# A nanobody against a BlaI/MecI/CopY family regulator

Picture a phenylalanine on a helix, its greasy ring presented to whatever approaches. It belongs to our target, a BlaI/MecI/CopY family transcriptional regulator from Thalassobacter, of which we may be seeing just one domain. Our binder is a 112-residue nanobody. Every structure and binding outcome here comes from prediction, and nothing has been measured.

The target sequence: MPTAAKLRALLKAMEEDLGFTDWPEHSKDIYYALQLLSEDGQHASLAELKKHKLTAEIAYPTLFRGLQKLIEEGKIRRVGTARSGLYEVVGDSSSD

The starting nanobody: EVQLVESGGGLVQAGGSLRLSCVASGIDIEGDAMAWYRQPPGNERDWVATILEDDIEYADSVKGRFTVSRDNAKNTLYLQMNSLEPEDTATYYCWDYLFNIWGQGTLVTVSS

Predicted complex (target, then binder):
């Protein structure tokens, strides 16, 4: 069972590898919520994201800015050619 | 072409009410995340409210006084503004998240 200290150090290292150094905490939480919502190979909707434990307390304007930053930085992308309102994590795969 | 057009602004005395409309064309707004923002004279644009499906969120400064609603048949978003205060004076903008488009704005002036 890893200690809380070891888990915190691991998270820090993972965030550096993801390129999240100096990112706002809300933007990172949006990314992590999208990863969790996508675990079964499903695409996440904005409505699901707003209800998720990691992101439910994030007000809509902050949520929208975080999503836009994640898209601009290539961490997530919108799904499909229609205005589906769905997101996927870039580089996320079913092997996860 | 996708367009949002706001209307309903004007001059109103403090304590009064106004209803703003945002008519969308070129898109169906049903189910979209949409928002109202406002820009007070000489200030930056401030968030007012967002609607997504049945979830509506308001800025603290307008909660209890402003109400958002959507009429899908008319492809129109509304902002009912009650108990208006001079601090509510601003140009009000409608915004659609999915298309990232803004309306031209409608000016609301609240006099004491």
């Amino acid at each position: 069972m890893p200690t809380a200290a070891k888990l915190r150090a691991l998270l820090k290292a993972m965030e550096e590898d993801l390129g999240f150094t100096d990112w706002p905490e809300h933007s990172k939480d949006i990314y992590y919520a999208l990863q969790l919502l996508s675990e079964d190979g499903q695409h996440a909707s904005l409505a699901e994201l707003k209800k998720h434990k990691l992101t439910a307390e994030i007000a809509y304007p902050t949520l929208f800015r975080g999503l836009q930053k994640l898209i601009e930085e290539g961490k997530i992308r919108r799904v499909g050619t229609a205005r589906s309102g769905l997101y996927e994590v870039v580089g996320d795969s079913s092997s996860d | 072409e996708v367009q949002l057009v706001e209307s309903g602004g004007g001059l109103v005395q403090a304590g009064g009410s106004l209803r703003l409309s945002c008519v969308a064309s070129g898109i169906d707004i049903e189910g979209d995340a949409m928002a109202w923002y406002r820009q007070p004279p000489g200030n930056e644009r401030d968030w007012v409210a967002t609607i997504l499906e049945d979830d509506i969120e308001y800025a603290d400064s307008v909660k209890g006084r402003f109400t958002v609603s959507r009429d899908n048949a008319k492809n129109t978003l509304y902002l009912q503004m009650n108990s208006l205060e001079p601090e509510d004076t601003a140009t009000y903008y409608c915004w659609d998240y999915l298309f990232n488009i803004w309306g031209q704005g409608t000016l609301v002036t609240v006099s004491s």

We number sequentially along each chain, without an antibody numbering scheme. That phenylalanine is target F64, and the binder surrounds it with A33 from CDR1, T50 from CDR2, and W95 and Y97 from CDR3. On one side, CDR2 meets target Y60 and K50. On the other, CDR3 reaches two target arginines, R78 and R83.

Mutations are always in the binder. Each candidate is made from, and compared with, the parent sequence, meaning the best design so far.

## 1. A33Q/E57I

Binder A33 lies against target F64. E57, in CDR2, forms a salt bridge with target K50, touches A59 and Y60, and hydrogen-bonds to the Y60 backbone. Mutating both gives a large predicted loss, with no reliable placement on the target. Glutamine may crowd the ring, and isoleucine cannot make glutamate's polar bonds, but we cannot separate the two effects.

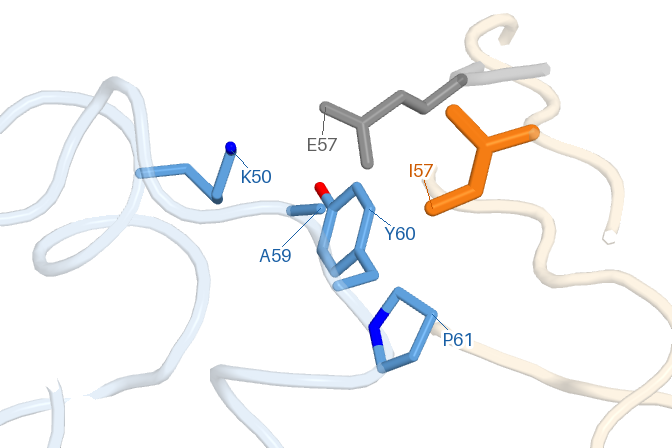
E57I beside target K50, A59, Y60 and P61, with the old side chain gray, the new one orange and target residues blue. Each close-up shows one of several predicted models, with close polar atoms joined by dashes; the text follows the consensus of the predictions, so the two can differ.

## 2. L98D

L98, in CDR3, only grazes target R78, R83 and G85. With aspartate there, predicted affinity is essentially unchanged, so we keep the parent. D98 brushes target R78, A82 and R83, while binder Y97 stops packing against target Y87. An acid near arginines sounds attractive, but no salt bridge forms.

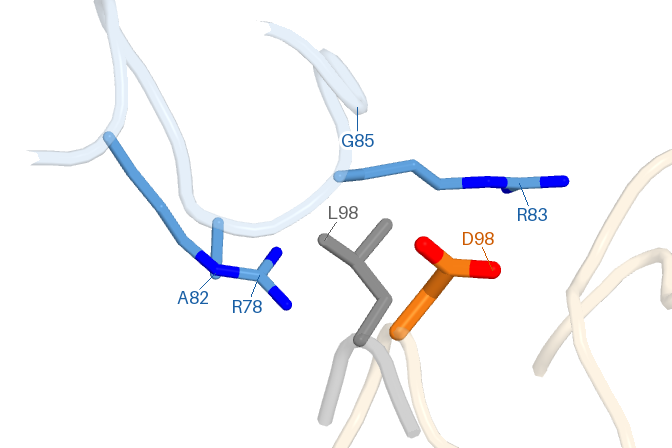
L98D with target R78, A82, R83 and G85.

## 3. Y97E

Binder Y97 rests against target L46, F64, R78 and Y87, hydrogen-bonding to the last two. Glutamate performs about equally in silico and is not kept. It still touches L46 and F64, bonds to Y87, and makes a salt bridge with R78. That charge pair may compensate for the missing ring.

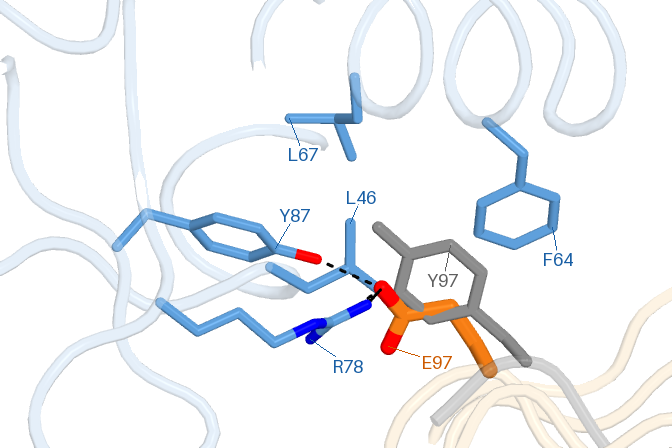
Y97E among target L46, F64, L67, R78 and Y87.

## 4. F99E

F99, in CDR3, leans on target R83. The glutamate candidate is predicted to bind better and becomes the parent sequence. E99 forms a salt bridge with R83, which plausibly outweighs both the lost ring contact and the packing that binder Y97 gives up on target R78 and Y87.

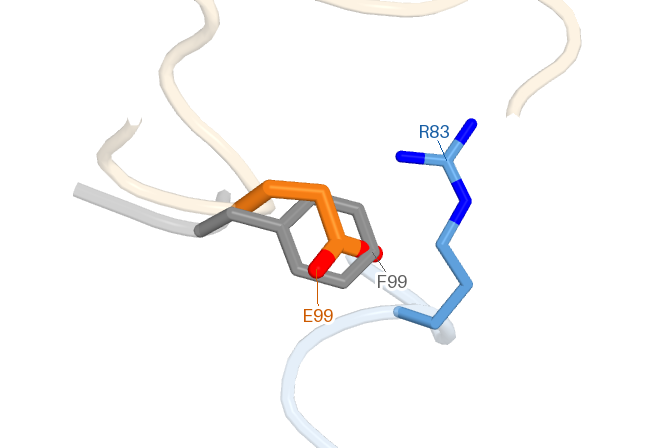
F99E next to target R83.

## 5. Y97I

In our new parent, Y97 touches target L46 and F64 and still hydrogen-bonds to R78 and Y87. Isoleucine underperforms badly in silico, and the complex cannot be modelled with confidence. It has no way to make those hydrogen bonds, though that alone may not explain so large a drop.

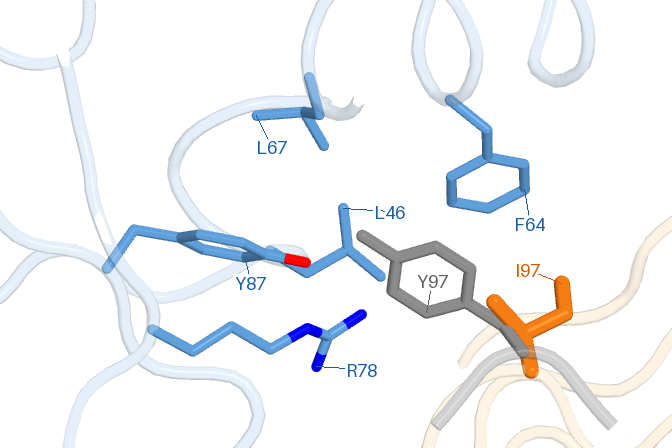
Y97I with target L46, F64, L67, R78 and Y87.

## 6. E57L

Now E57 changes alone, the residue that pairs with target K50 and holds Y60 through packing and a backbone hydrogen bond. With leucine, predicted affinity decreases sharply and the binding mode becomes uncertain. Leucine offers similar bulk, so the likely missing ingredient is the carboxylate, which serves two partners at once.

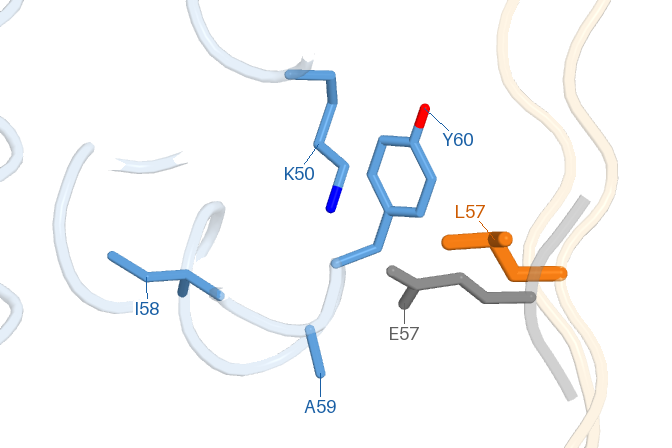
E57L near target K50, I58, A59 and Y60.

## 7. W95L

Binder W95 sets its indole against target F64. Leucine is predicted to bind worse. It makes no lasting target contact, and binder Y97 loses its contact with target L46 and both hydrogen bonds, although E99 adds packing on R83. The large ring probably both reaches F64 and supports the rest of CDR3.

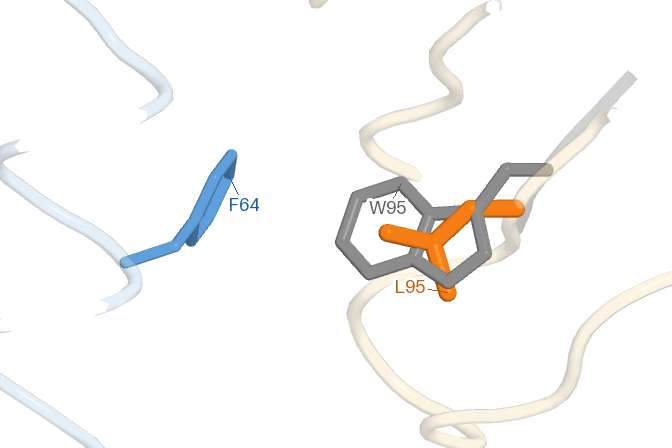
W95L opposite target F64.

## 8. I27R/D55G

I27, in CDR1, just brushes target R83, while D55, in CDR2, packs against and hydrogen-bonds to target Y60. The result is a steep predicted loss, without a dependable complex. Arginine could repel R83, and glycine removes the side chain that holds Y60. Either or both could be responsible.

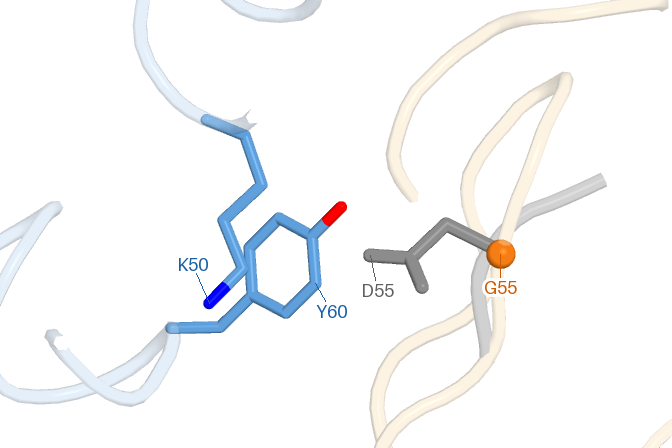
D55G laid onto the parent's pose, with target K50 and Y60.

## 9. D55Y

Here only D55 changes, trading the small acid that bonds to target Y60 for an aromatic ring. The candidate is predicted to bind far worse, with no trustworthy docking geometry. Stacking two tyrosines might seem appealing, but this spot appears to favor a short hydrogen-bond acceptor.

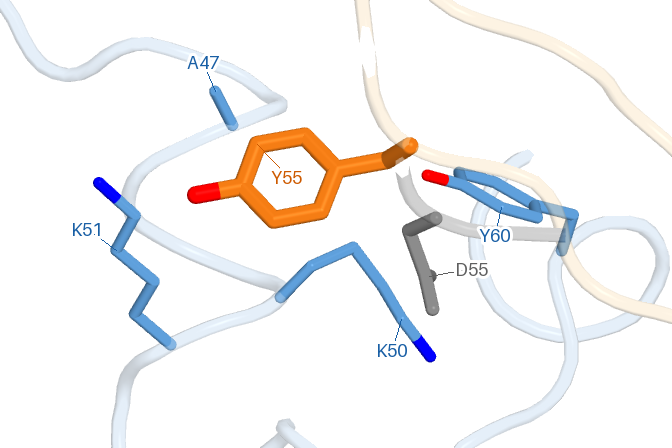
D55Y near target A47, K50, K51 and Y60.

## 10. Y97F/L98F

Y97 gives up the hydroxyl available to target R78 and Y87, and L98, now resting on target R83, gains a ring. The prediction is a tie, and the parent stays. F97 touches target L46, F64, L67 and Q68, while F98 touches L46, R83 and G85. Broader packing may offset the lost hydrogen bonds.

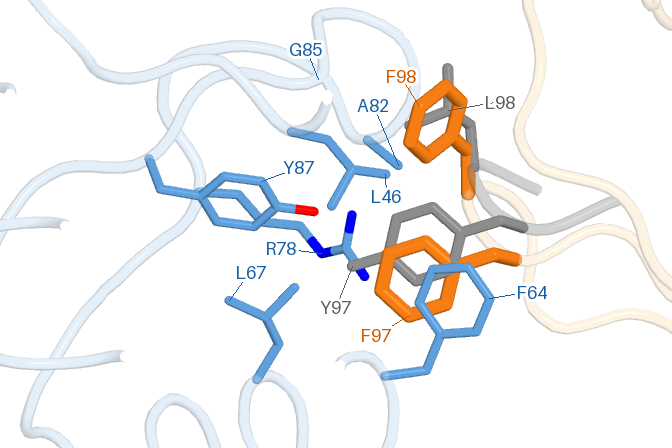
Y97F/L98F with target L46, F64, L67, R78, A82, G85 and Y87.

## 11. T50N/D55I

Binder T50 touches both target rings, Y60 and F64, and D55 hydrogen-bonds to Y60. This pair underperforms by a wide margin in silico, leaving the nanobody's position unresolved. Losing the aspartate fits what we have seen at 55, so we cannot judge asparagine at 50 separately.

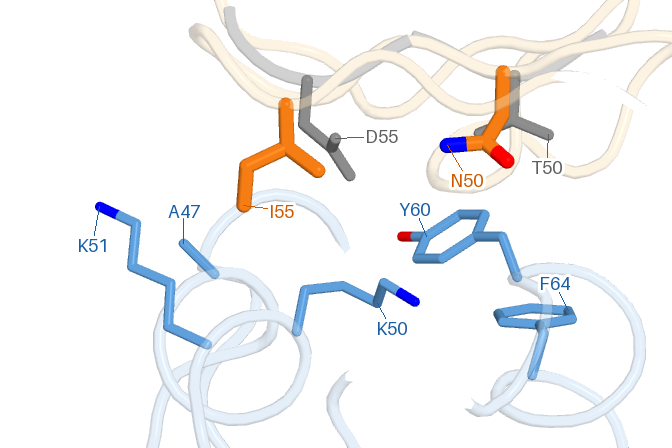
T50N/D55I with target A47, K50, K51, Y60 and F64.

## 12. A33R

Binder A33 offers just a methyl group to target F64. With arginine, predicted affinity falls steeply, and no convincing complex emerges. Because this is a single mutation, position 33 itself is implicated. A long, charged side chain probably has no room beside the ring.

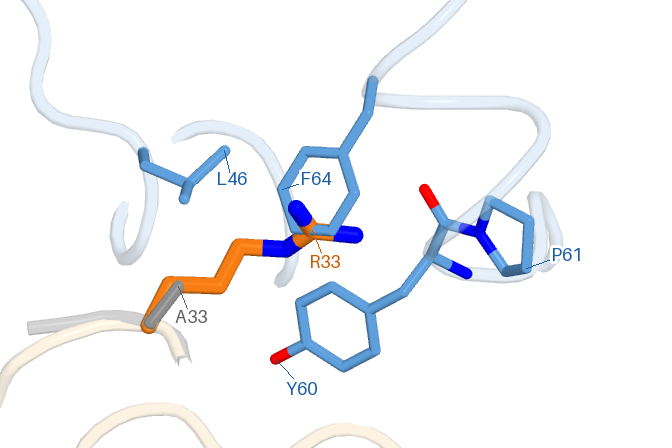
A33R superimposed on the parent's pose, with target L46, Y60, P61 and F64.

## 13. Y97V/L98Q

We replace Y97, with its contacts to target L46, F64, R78 and Y87, along with L98, which touches R83. Predicted binding holds roughly level, and the parent remains.

V97 touches target F64 and bonds to R78 through its backbone, while Q98 lies against target S84 and G85. Binder W47 gains packing on target Y60, and binder N100 on R78. Meanwhile, E57 loses its hydrogen bond to the Y60 backbone and E99 its salt bridge. These changes may cancel, but they do not explain why this pair is tolerated when Y97I is not.

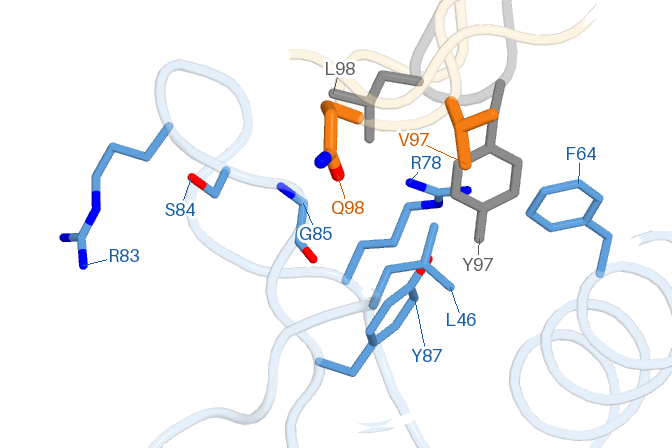
Y97V/L98Q with target L46, F64, R78, R83, S84, G85 and Y87.

## 14. W95I

We return to W95, the partner of target F64, this time with isoleucine. The predicted loss is large. I95 has no stable target contact, binder T50 loses F64, and Y97 loses target L46 and its bond to R78. E99 gains packing on R83. As with leucine, a smaller hydrophobe seems unable to fill the indole's place.

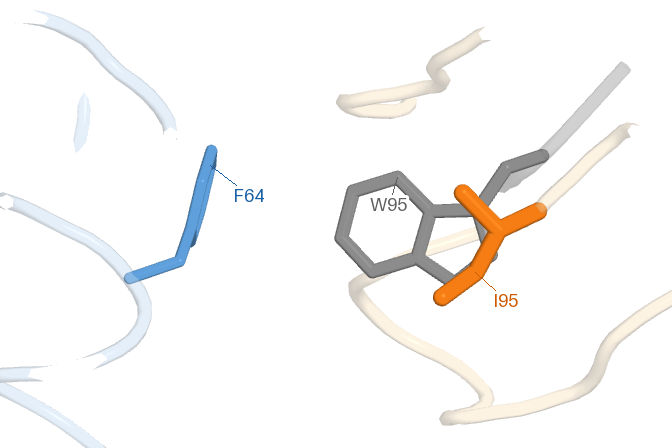
W95I facing target F64.

## 15. A33I/Y97K

Both A33 and Y97 touch target F64, and Y97 also contacts L46 and bonds to R78 and Y87. This candidate is predicted to bind much worse, and its pose is unreliable. Isoleucine may crowd F64, or lysine may repel R78; the pair cannot tell us which.

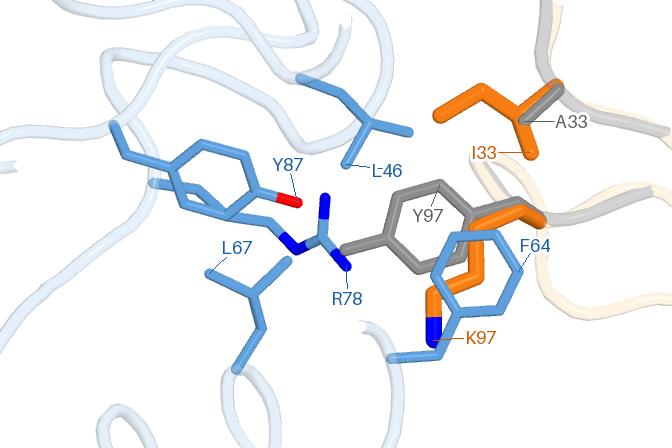
A33I/Y97K overlaid on the parent's pose, with target L46, F64, L67, R78 and Y87.

## 16. T50Y/W95Y

T50 touches target Y60 and F64, and W95 meets F64 as well. With tyrosine at both, predicted affinity decreases greatly, and no arrangement is modelled confidently. One side chain grows and the other shrinks, so crowding at 50 and poorer coverage at 95 are both plausible.

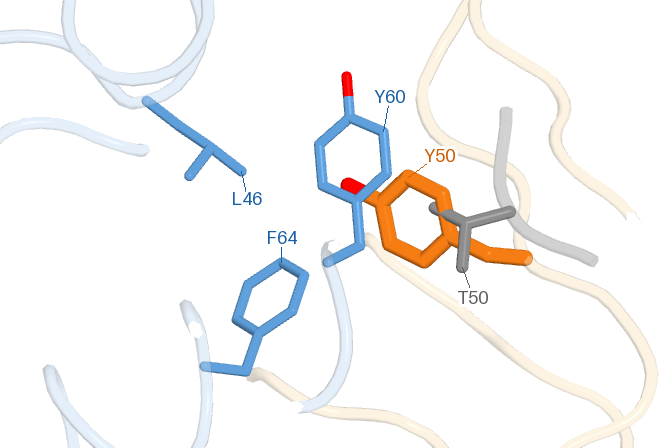
T50Y beside target L46, Y60 and F64.

## 17. E57Y/L98F

E57 links target K50 and Y60, while L98 rests on R83. Making both aromatic underperforms heavily in silico, with no credible bound pose. L98F was tolerated alongside Y97F, so suspicion falls on losing the glutamate, as it does with E57L.

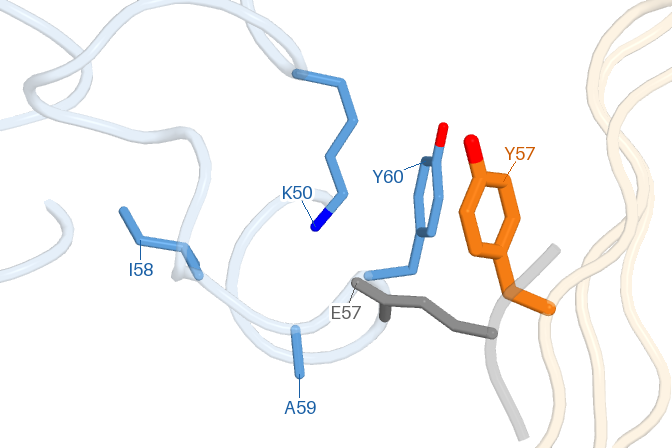
E57Y with target K50, I58, A59 and Y60.

## 18. Y97W

Y97, which touches target L46 and F64 and bonds to R78 and Y87, grows into tryptophan. This is a predicted gain, and we carry it forward. W97 packs against target L46, F64, L67, Q68 and Y87, keeping a hydrogen bond to Y87 but not R78. The backbone of binder G26 also bonds to target R83. The indole probably helps by covering more surface while still offering a polar group.

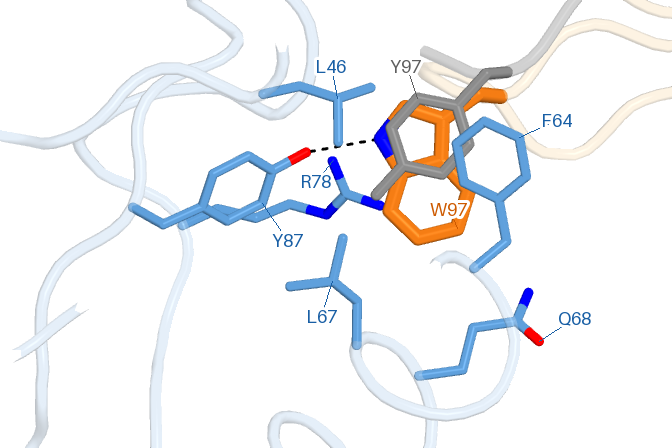
Y97W among target L46, F64, L67, Q68, R78 and Y87.

## 19. D32G/L98Y

D32, in CDR1, has no consistent target contact, and L98 touches target R83. The double mutant outperforms its parent in silico and is kept.

G32 makes no steady contact either, while Y98 packs against target A82 and R83. Binder I27 now rests on R83, and D96 forms a salt bridge with it. The G26 and E99 bonds to R83 disappear, as does W97's contact with target L46. A better fit around the arginine may explain the gain, but we cannot credit either mutation alone.

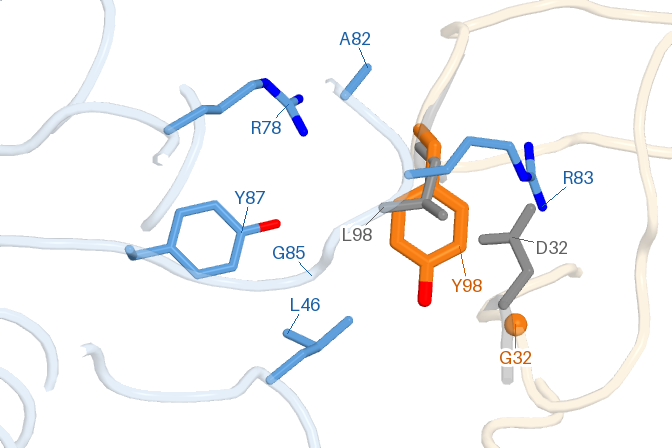
D32G/L98Y with target L46, R78, A82, R83, G85 and Y87.

## What this target wants

Our best design carries D32G/Y97W/L98Y/F99E. It has a confidently modelled interface and is predicted to bind far better than the starting nanobody.

Its sequence: EVQLVESGGGLVQAGGSLRLSCVASGIDIEGGAMAWYRQPPGNERDWVATILEDDIEYADSVKGRFTVSRDNAKNTLYLQMNSLEPEDTATYYCWDWYENIWGQGTLVTVSS

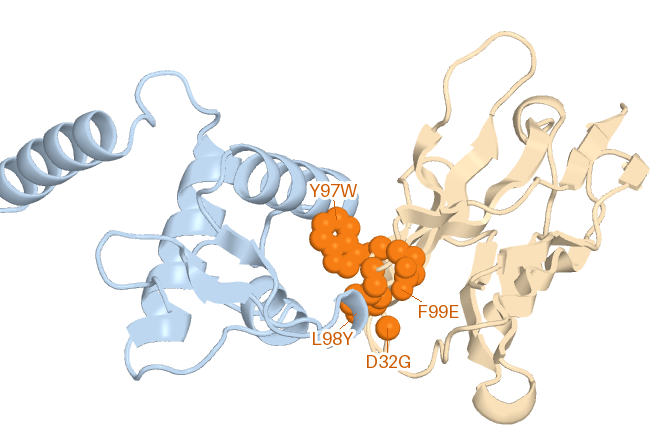
The final complex, with the target pale blue, the binder pale orange and side chains that differ from the start as orange spheres.

Around target F64, the predictions favor a small residue at binder position 33 and tryptophans at 95 and 97. Position 97 accepts some variety, but tryptophan does best, reaching target L67, R78 and Y87 in the final model.

Around target Y60 and K50, they favor the original acids: D55 to hydrogen-bond with Y60, and E57 to pair with K50 and bond to the Y60 backbone. Binder T50 and L52 pack against Y60, and framework W47 against target P61, though none of those three is tested alone.

At target R83, they favor an acidic partner with packing alongside. Binder E99 supplies the salt bridge first; in the final design D96 does, with I27 and Y98 resting against the arginine.

The predictions argue against a bulky residue at 33, an aliphatic replacement for W95, isoleucine at 97, and giving up either acid at 55 or 57. The room for predicted improvement lies mainly in CDR3, at positions 97 to 99.